The binder covered a surface of a bacterial helix-turn-helix transcriptional regulator made up of a basic helix, the short loop after it, the following helix, and an acidic patch on a helix further along the chain. All structures and changes in binding described here were predicted by a computational model, and none was measured.

The target sequence was: MNLAKLRGVLAEKGITQRELAKKLGLTTKSVNAKLNGRCKISVDEAASMSKILELKEPSRIFFD

The starting binder was an antibody Fv, with VH and VL each numbered sequentially: VH: QVQLVQSGAEVKKPGASVKVSCKASGYTFTDYVIHWVRQAPGQGLEWMGYIYPKDGFTKYNEKFKGKATMTSDTSASTAYMELSSLRSDDTAVYYCARNLSEEDPALAYWGQGTTVTVSS VL: DIVMTQSPSTLSASVGDRVTITCKASQSVLDDLAWYQQKPGKAPKLLISDASSLQSGVPSRFSGSGSGTEFTLTISSLQPDDFATYFCQQYNSHPWTFGQGTKLEIK

A model of the two together, with the target as the first chain:
Amino acid sequence: MNLAKLRGVLAEKGITQRELAKKLGLTTKSVNAKLNGRCKISVDEAASMSKILELKEPSRIFFD
Amino acid sequence: QVQLVQSGAEVKKPGASVKVSCKASGYTFTDYVIHWVRQAPGQGLEWMGYIYPKDGFTKYNEKFKGKATMTSDTSASTAYMELSSLRSDDTAVYYCARNLSEEDPALAYWGQGTTVTVSS
Amino acid sequence: DIVMTQSPSTLSASVGDRVTITCKASQSVLDDLAWYQQKPGKAPKLLISDASSLQSGVPSRFSGSGSGTEFTLTISSLQPDDFATYFCQQYNSHPWTFGQGTKLEIK
Repeated sequence: MNLAKLRGVLAEKGITQRELAKKLGLTTKSVNAKLNGRCKISVDEAASMSKILELKEPSRIFFD
Repeated sequence: QVQLVQSGAEVKKPGASVKVSCKASGYTFTDYVIHWVRQAPGQGLEWMGYIYPKDGFTKYNEKFKGKATMTSDTSASTAYMELSSLRSDDTAVYYCARNLSEEDPALAYWGQGTTVTVSS
Repeated sequence: DIVMTQSPSTLSASVGDRVTITCKASQSVLDDLAWYQQKPGKAPKLLISDASSLQSGVPSRFSGSGSGTEFTLTISSLQPDDFATYFCQQYNSHPWTFGQGTKLEIK
């Protein structure tokens, strides 16, 4: 899982962790923990993030 | 005063479909997701998914993919959930619910529930 | 899926009793835990969010504690209105999951 690239996509698209959390139905605290590797991102969450962020190759971020 | 008012009880035969409505008032409809939760008779609560009315983004619990379709009509401040190919084990009360706040996703506001009964 | 396990499944108690219901998560959910009260024929009512934040209008005899994987709901002095079924629910990870419920009955 490439969290640095995931955070980079957020920055590139101008999407805050608060905005991502709102759309995922998660707290900003838990999204921050997930994006910094302190809490796991589930397969279902990765799918949701891929849709929200319009990732072209989500496997390169979430799966090696 | 946030309110979610659901459509009335439905009795359906196996193979039919049903569309449950959830009309919201007392807040800006497009600012919050609407969750759907089911409760089969004598059982606990199951989260089915949600819709974000602003852009129509949906997330389904994998268990209900292909069974449930969530939509919304922003001009009517109404969310919908359609259940297809009904079976007897789809008999349940279906709730819509809204999160407490932008920072707290806990489900603070609930519709009254819609009973869907599937019987031959 | 995160499994939320409540105990006990049924609890018999008298008015005035201190009651504790526990909820265990199969992995850490941080503080992303809610408690709901449900009476027969009614929608769930949110009591507590964020593990310990009491919802407006909920009596102060209700309290929540815990974090990570173990959580408790406490009613300090049980009242007649408190006989109901109680559910915990995590909102840390998709899919959101509820505990199986604890039915609180009058002794």

In the starting model, VH met the basic helix, with acidic side chains paired to target Arg18, Lys22 and Lys23. VH Pro105 lay across the target loop from Gly25 to Thr27, while VL reached from target Leu24 to Lys34 and across to Glu45. Each mutant was built on, and compared with, the best design so far, termed the template.

The first mutant combined VH asparagine 99 to leucine with VL histidine 94 to phenylalanine and was predicted to underperform the template by a wide margin. VH Asn99 had made no steady contact, whereas VL His94 had hydrogen-bonded to the backbone of target Leu24, which a phenylalanine side chain cannot do. The mutant could not be placed reliably on the target, so the cause remained uncertain.

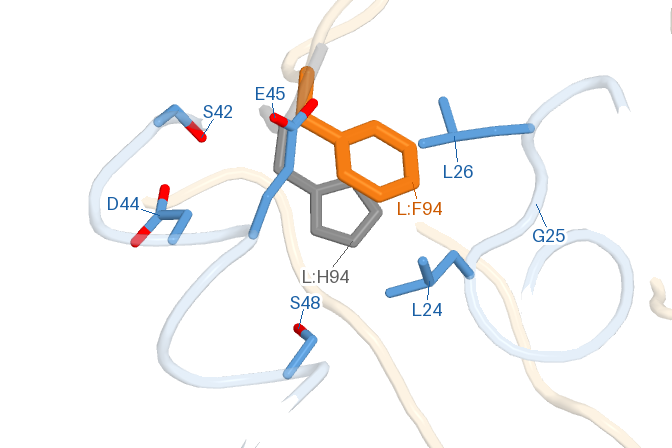
VL histidine 94 to phenylalanine near target Leu24 and Glu45, with the old side chain gray, the new one orange and target residues blue. Only one of the repeated predictions is pictured each time, with dashes for its possible hydrogen bonds; a bond that most other predictions lack is treated as absent in the text.

With VH asparagine 99 to histidine and VL tryptophan 96 to phenylalanine, the computed affinity was far higher than the template's. VH His99 now rested against target Gly25, and VL Phe96 touched both Gly25 and Leu26 where tryptophan had reached only Gly25. VH Lys59 also gained a hydrogen bond to target Ser48, and VL His94 packed against target Leu24. A closer fit around the loop was a plausible cause, although neither mutation could be credited alone. This mutant became the template.

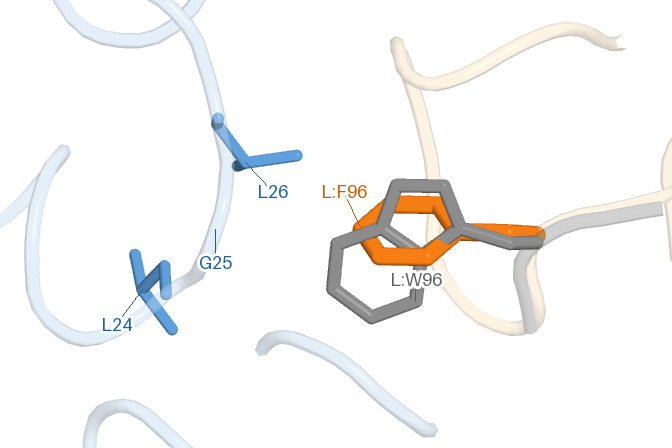
VL tryptophan 96 to phenylalanine beside target Leu24, Gly25 and Leu26.

Next came VH aspartate 55 to asparagine with VL leucine 30 to isoleucine. The pair greatly hurt predicted binding. VH Asp55 had formed a salt bridge with target Lys23, and VL Leu30 had lain against target Ser30. The mutations removed a charge and moved a side-chain branch, but no dependable binding geometry emerged to show the consequences.

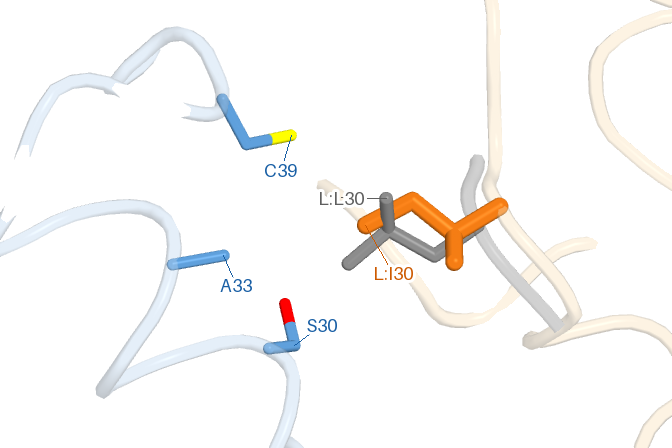
VL leucine 30 to isoleucine near target Ser30, Ala33 and Cys39.

Placed in the template, VH histidine 99 to leucine and VL histidine 94 to proline seemed strongly unfavorable to modelled binding. VH Leu99 lost the contact with target Gly25. VL Pro94 kept only the packing against target Glu45, giving up the hydrogen bonds to Leu24, Ser42 and Glu45. Proline has neither a backbone NH nor a polar side chain, which probably contributed.

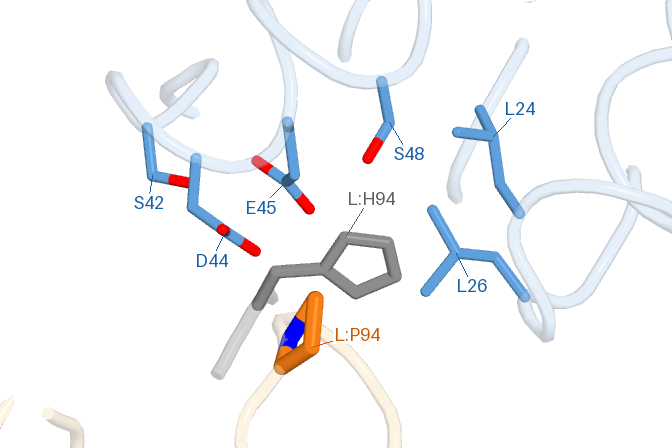
VL histidine 94 to proline near target Leu24, Ser42 and Glu45.

In terms of predicted binding, VH glutamate 103 to aspartate left the binder on par with the template, and it was not retained. The shorter side chain still formed the salt bridge with target Arg18, suggesting that either acid had sufficient reach.

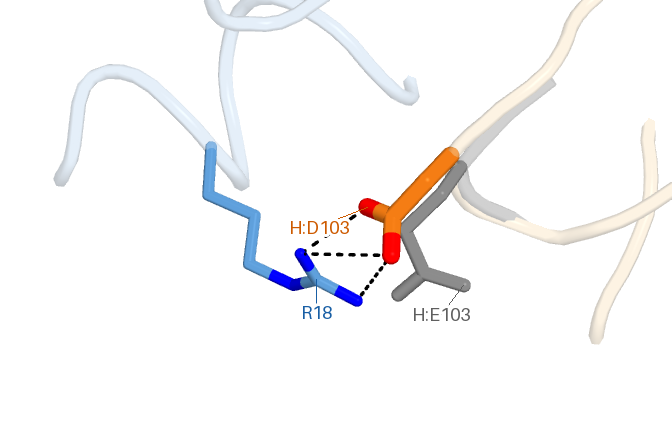
VH glutamate 103 to aspartate beside target Arg18.

When VH tyrosine 52 to tryptophan was assessed with VH histidine 99 to tyrosine, the binder was predicted to fall far short of the template. VH Trp52 extended its packing from target Lys23 to include Lys22, but VH Tyr99 left target Gly25 and only grazed Lys22. The larger rings may have fitted poorly, although their effects could not be separated.

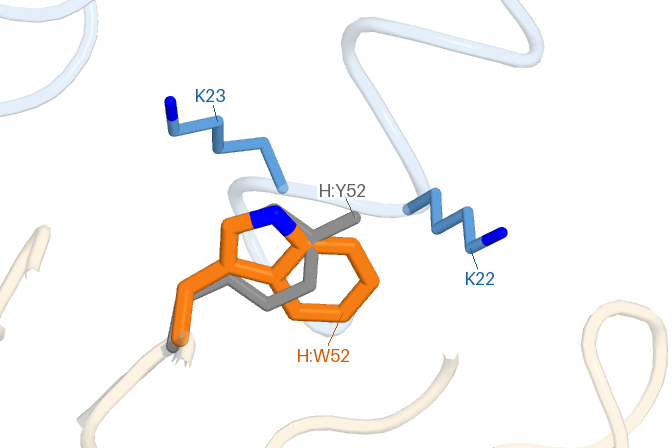
VH tyrosine 52 to tryptophan beside target Lys22 and Lys23.

The VH valine 33 to histidine mutant had a higher computed affinity than the template. Valine had made no lasting contact, whereas histidine hydrogen-bonded to the backbone of target Lys22. Carbonyls near the end of a helix often lack partners, which may explain why a donor suited this spot. The gain came even though VH His99 and VL Phe96 both ceased to touch target Gly25, and the mutant became the template.

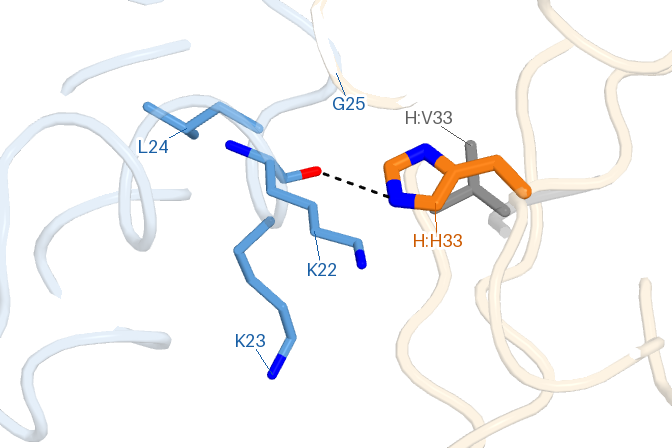
VH valine 33 to histidine near target Lys22 through Gly25.

The following mutant carried VH histidine 33 to serine and VH proline 105 to threonine. Together they hurt predicted binding. VH Ser33, presumably too short, lost the bond to target Lys22. VH Thr105 hydrogen-bonded to the backbone of target Gly25 but no longer covered Leu26 and Thr27 as proline had.

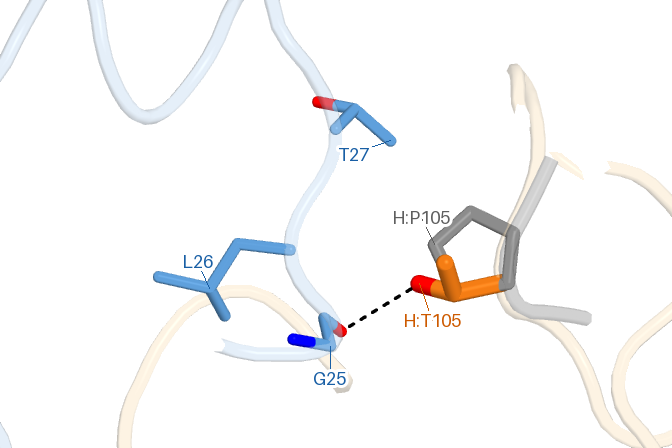
VH proline 105 to threonine beside target Gly25, Leu26 and Thr27.

It seemed that VL histidine 94 to glutamine and VL phenylalanine 96 to tryptophan were jointly inconsequential for modelled binding, and the template stood. VL Gln94 preserved the hydrogen bond to the backbone of target Leu24 and added bonds to Ser42 and Ser48, while VL Trp96 touched target Gly25 instead of Leu26. Salt bridges from VH Lys59 to target Asp44 and from VH Glu102 to target Arg18 were lost, perhaps offsetting the gains.

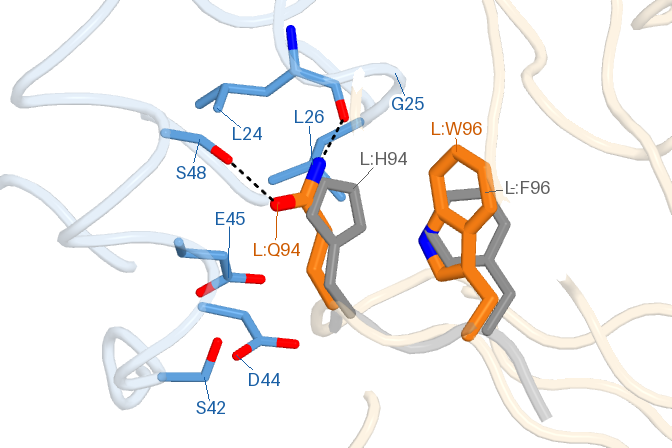
VL histidine 94 to glutamine and phenylalanine 96 to tryptophan near target Leu24, Gly25, Leu26, Glu45 and Ser48.

As for VH aspartate 104 to asparagine, the mutant was expected to bind about as well as the template and was set aside. Neither side chain engaged the target steadily, so this charge appeared dispensable.

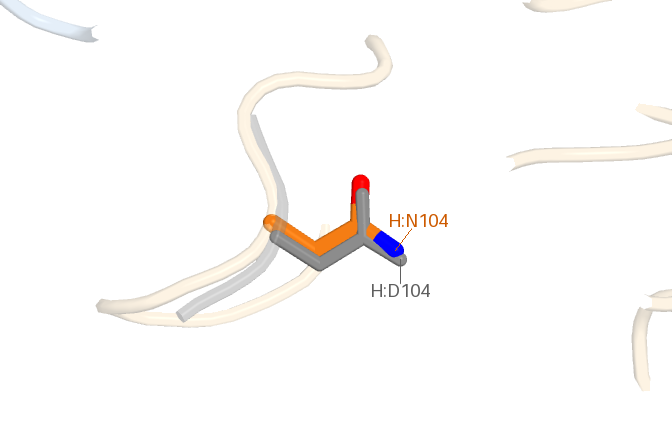
VH aspartate 104 to asparagine, with no target residue close enough to be drawn.

On assessment, VH threonine 58 to isoleucine was predicted to perform like the template, which was kept. Threonine had only brushed target Lys51, and isoleucine made no persistent contact. VH Phe57 lost its packing against target Lys51 and VH Lys59 its hydrogen bond to the backbone of target Asp44, with little apparent cost.

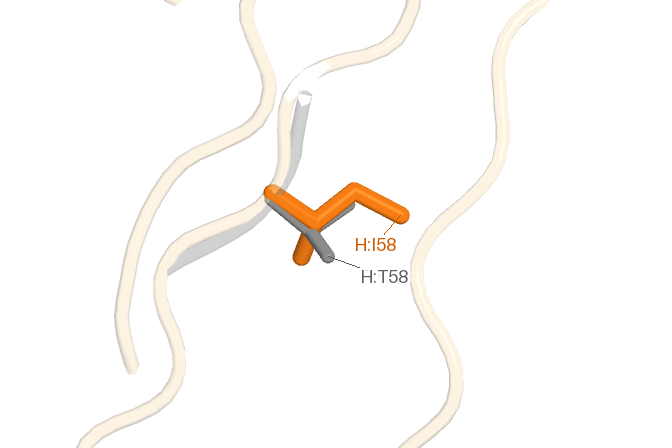
VH threonine 58 to isoleucine, with no target residue near enough to show.

For VL histidine 94 to asparagine, the computed affinity was lower than the template's. VL Asn94 bonded through its backbone to target Ser42 and Glu45, but lost the hydrogen bond to Leu24 and the packing against Leu24 and Asp44. It was probably too short to span a gap that histidine and glutamine both bridged. VH Glu102 also lost its salt bridge with target Arg18.

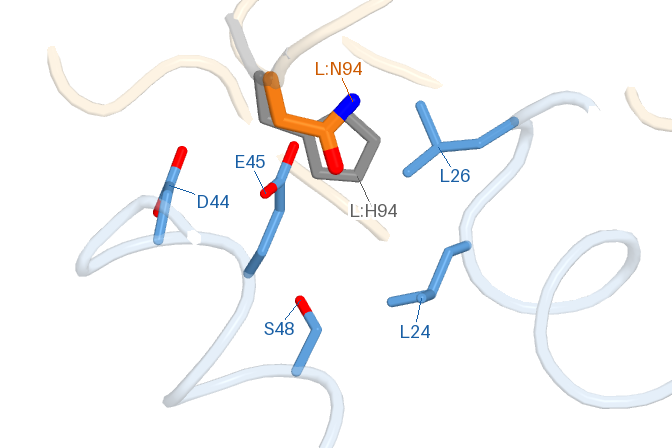
VL histidine 94 to asparagine near target Leu24, Asp44 and Glu45.

Another mutant changed VH aspartate 31 to tryptophan. This left predicted binding essentially unchanged and was not carried forward. Aspartate had scarcely reached target Lys22, and tryptophan bonded to it only through the main chain, so the large ring appeared to add little. VH Glu102 meanwhile stopped packing against that lysine.

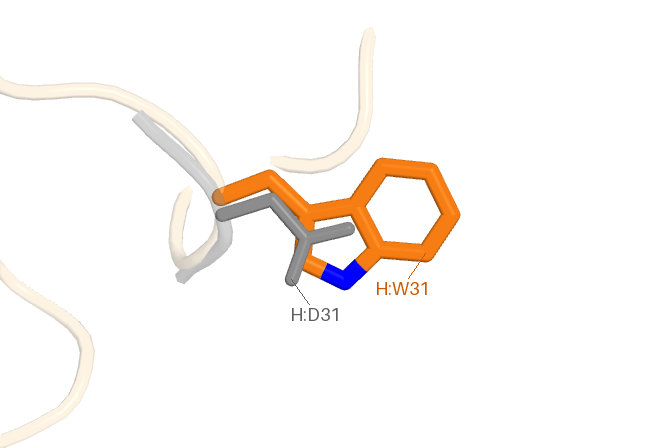
VH aspartate 31 to tryptophan, with no target residue within drawing range.

Introduced alone, VH aspartate 55 to asparagine seemed highly unfavorable to modelled binding. The salt bridge with target Lys23 disappeared, as did the packing of VH Phe57 against the same lysine. Because asparagine is nearly the same size as aspartate, the result pointed to the charge. This mutation could also have accounted for the earlier decline when it was paired with VL Ile30.

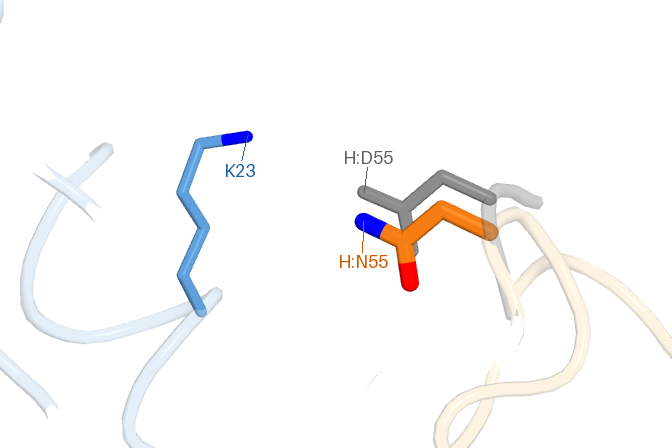
VH aspartate 55 to asparagine beside target Lys23.

In terms of predicted binding, VH histidine 33 to serine with VH proline 105 to glutamate made the binder far inferior to the template. VH Ser33 again lacked the bond to target Lys22, and VH Glu105 lay against target Gly25 and Leu26 but not Thr27. A new salt bridge between VL Asp50 and target Lys29 evidently did not compensate.

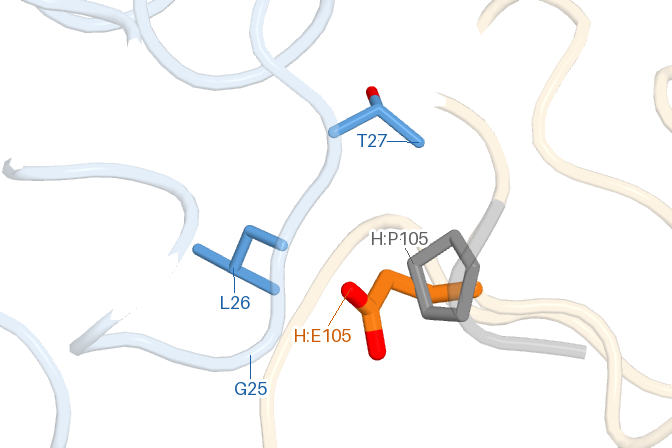
VH proline 105 to glutamate beside target Gly25, Leu26 and Thr27.

Assessed together, VH histidine 33 to serine and VH proline 105 to arginine were predicted to match the template, which they did not replace. The bond to target Lys22 was again absent, and VH Arg105 touched target Gly25 and Leu26, as glutamate had. VH Glu103 traded its salt bridge with target Arg18 for a hydrogen bond to the backbone of target Thr28. Since all three mutants at VH 105 shared VH Ser33, their differences traced to position 105, although the contacts did not clearly explain arginine's advantage.

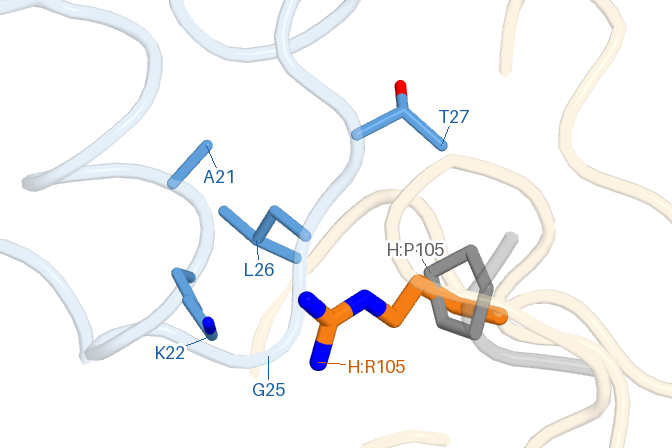
VH proline 105 to arginine near target Ala21, Lys22, Gly25, Leu26 and Thr27.

The best design therefore carried VH valine 33 to histidine, VH asparagine 99 to histidine and VL tryptophan 96 to phenylalanine. It was predicted to bind far better than the starting Fv, and its interface was modelled with moderate confidence.

Its sequence was: VH: QVQLVQSGAEVKKPGASVKVSCKASGYTFTDYHIHWVRQAPGQGLEWMGYIYPKDGFTKYNEKFKGKATMTSDTSASTAYMELSSLRSDDTAVYYCARHLSEEDPALAYWGQGTTVTVSS VL: DIVMTQSPSTLSASVGDRVTITCKASQSVLDDLAWYQQKPGKAPKLLISDASSLQSGVPSRFSGSGSGTEFTLTISSLQPDDFATYFCQQYNSHPFTFGQGTKLEIK

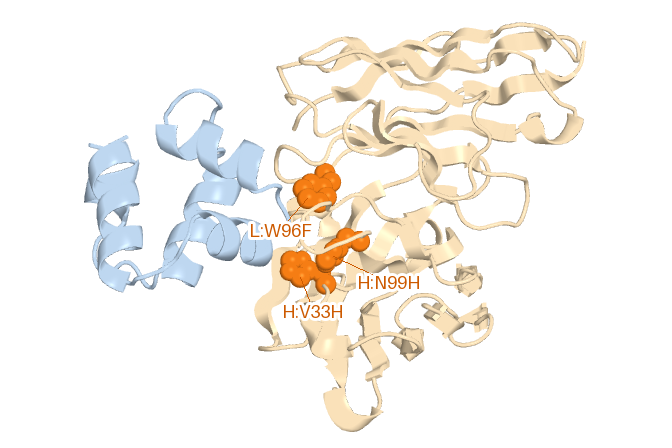
The whole final complex, with the target pale blue, the binder pale orange and the side chains that differ from the start as orange spheres.

Overall, the predictions favored a binder that paired acids with the target's basic helix and offered hydrogen bonds to the backbone at its end. The clearest preferences were a negative charge at VH 55 for target Lys23, histidine at VH 33 for the backbone of target Lys22, and a polar side chain at VL 94 long enough to reach target Leu24, either histidine or possibly glutamine. VH His99 and VL Phe96 were favored as a pair near the target loop. Proline at VH 105 covered that loop most fully, with arginine the most promising alternative, and either acid served at VH 103. VH 31, 58 and 104 tolerated the mutations tried.

The predictions argued against neutralizing VH Asp55, shortening VL 94 to asparagine, and placing glutamate or, less severely, threonine at VH 105. On the weaker evidence of paired mutations, they also disfavored phenylalanine or proline at VL 94, leucine or tyrosine at VH 99, and tryptophan at VH 52.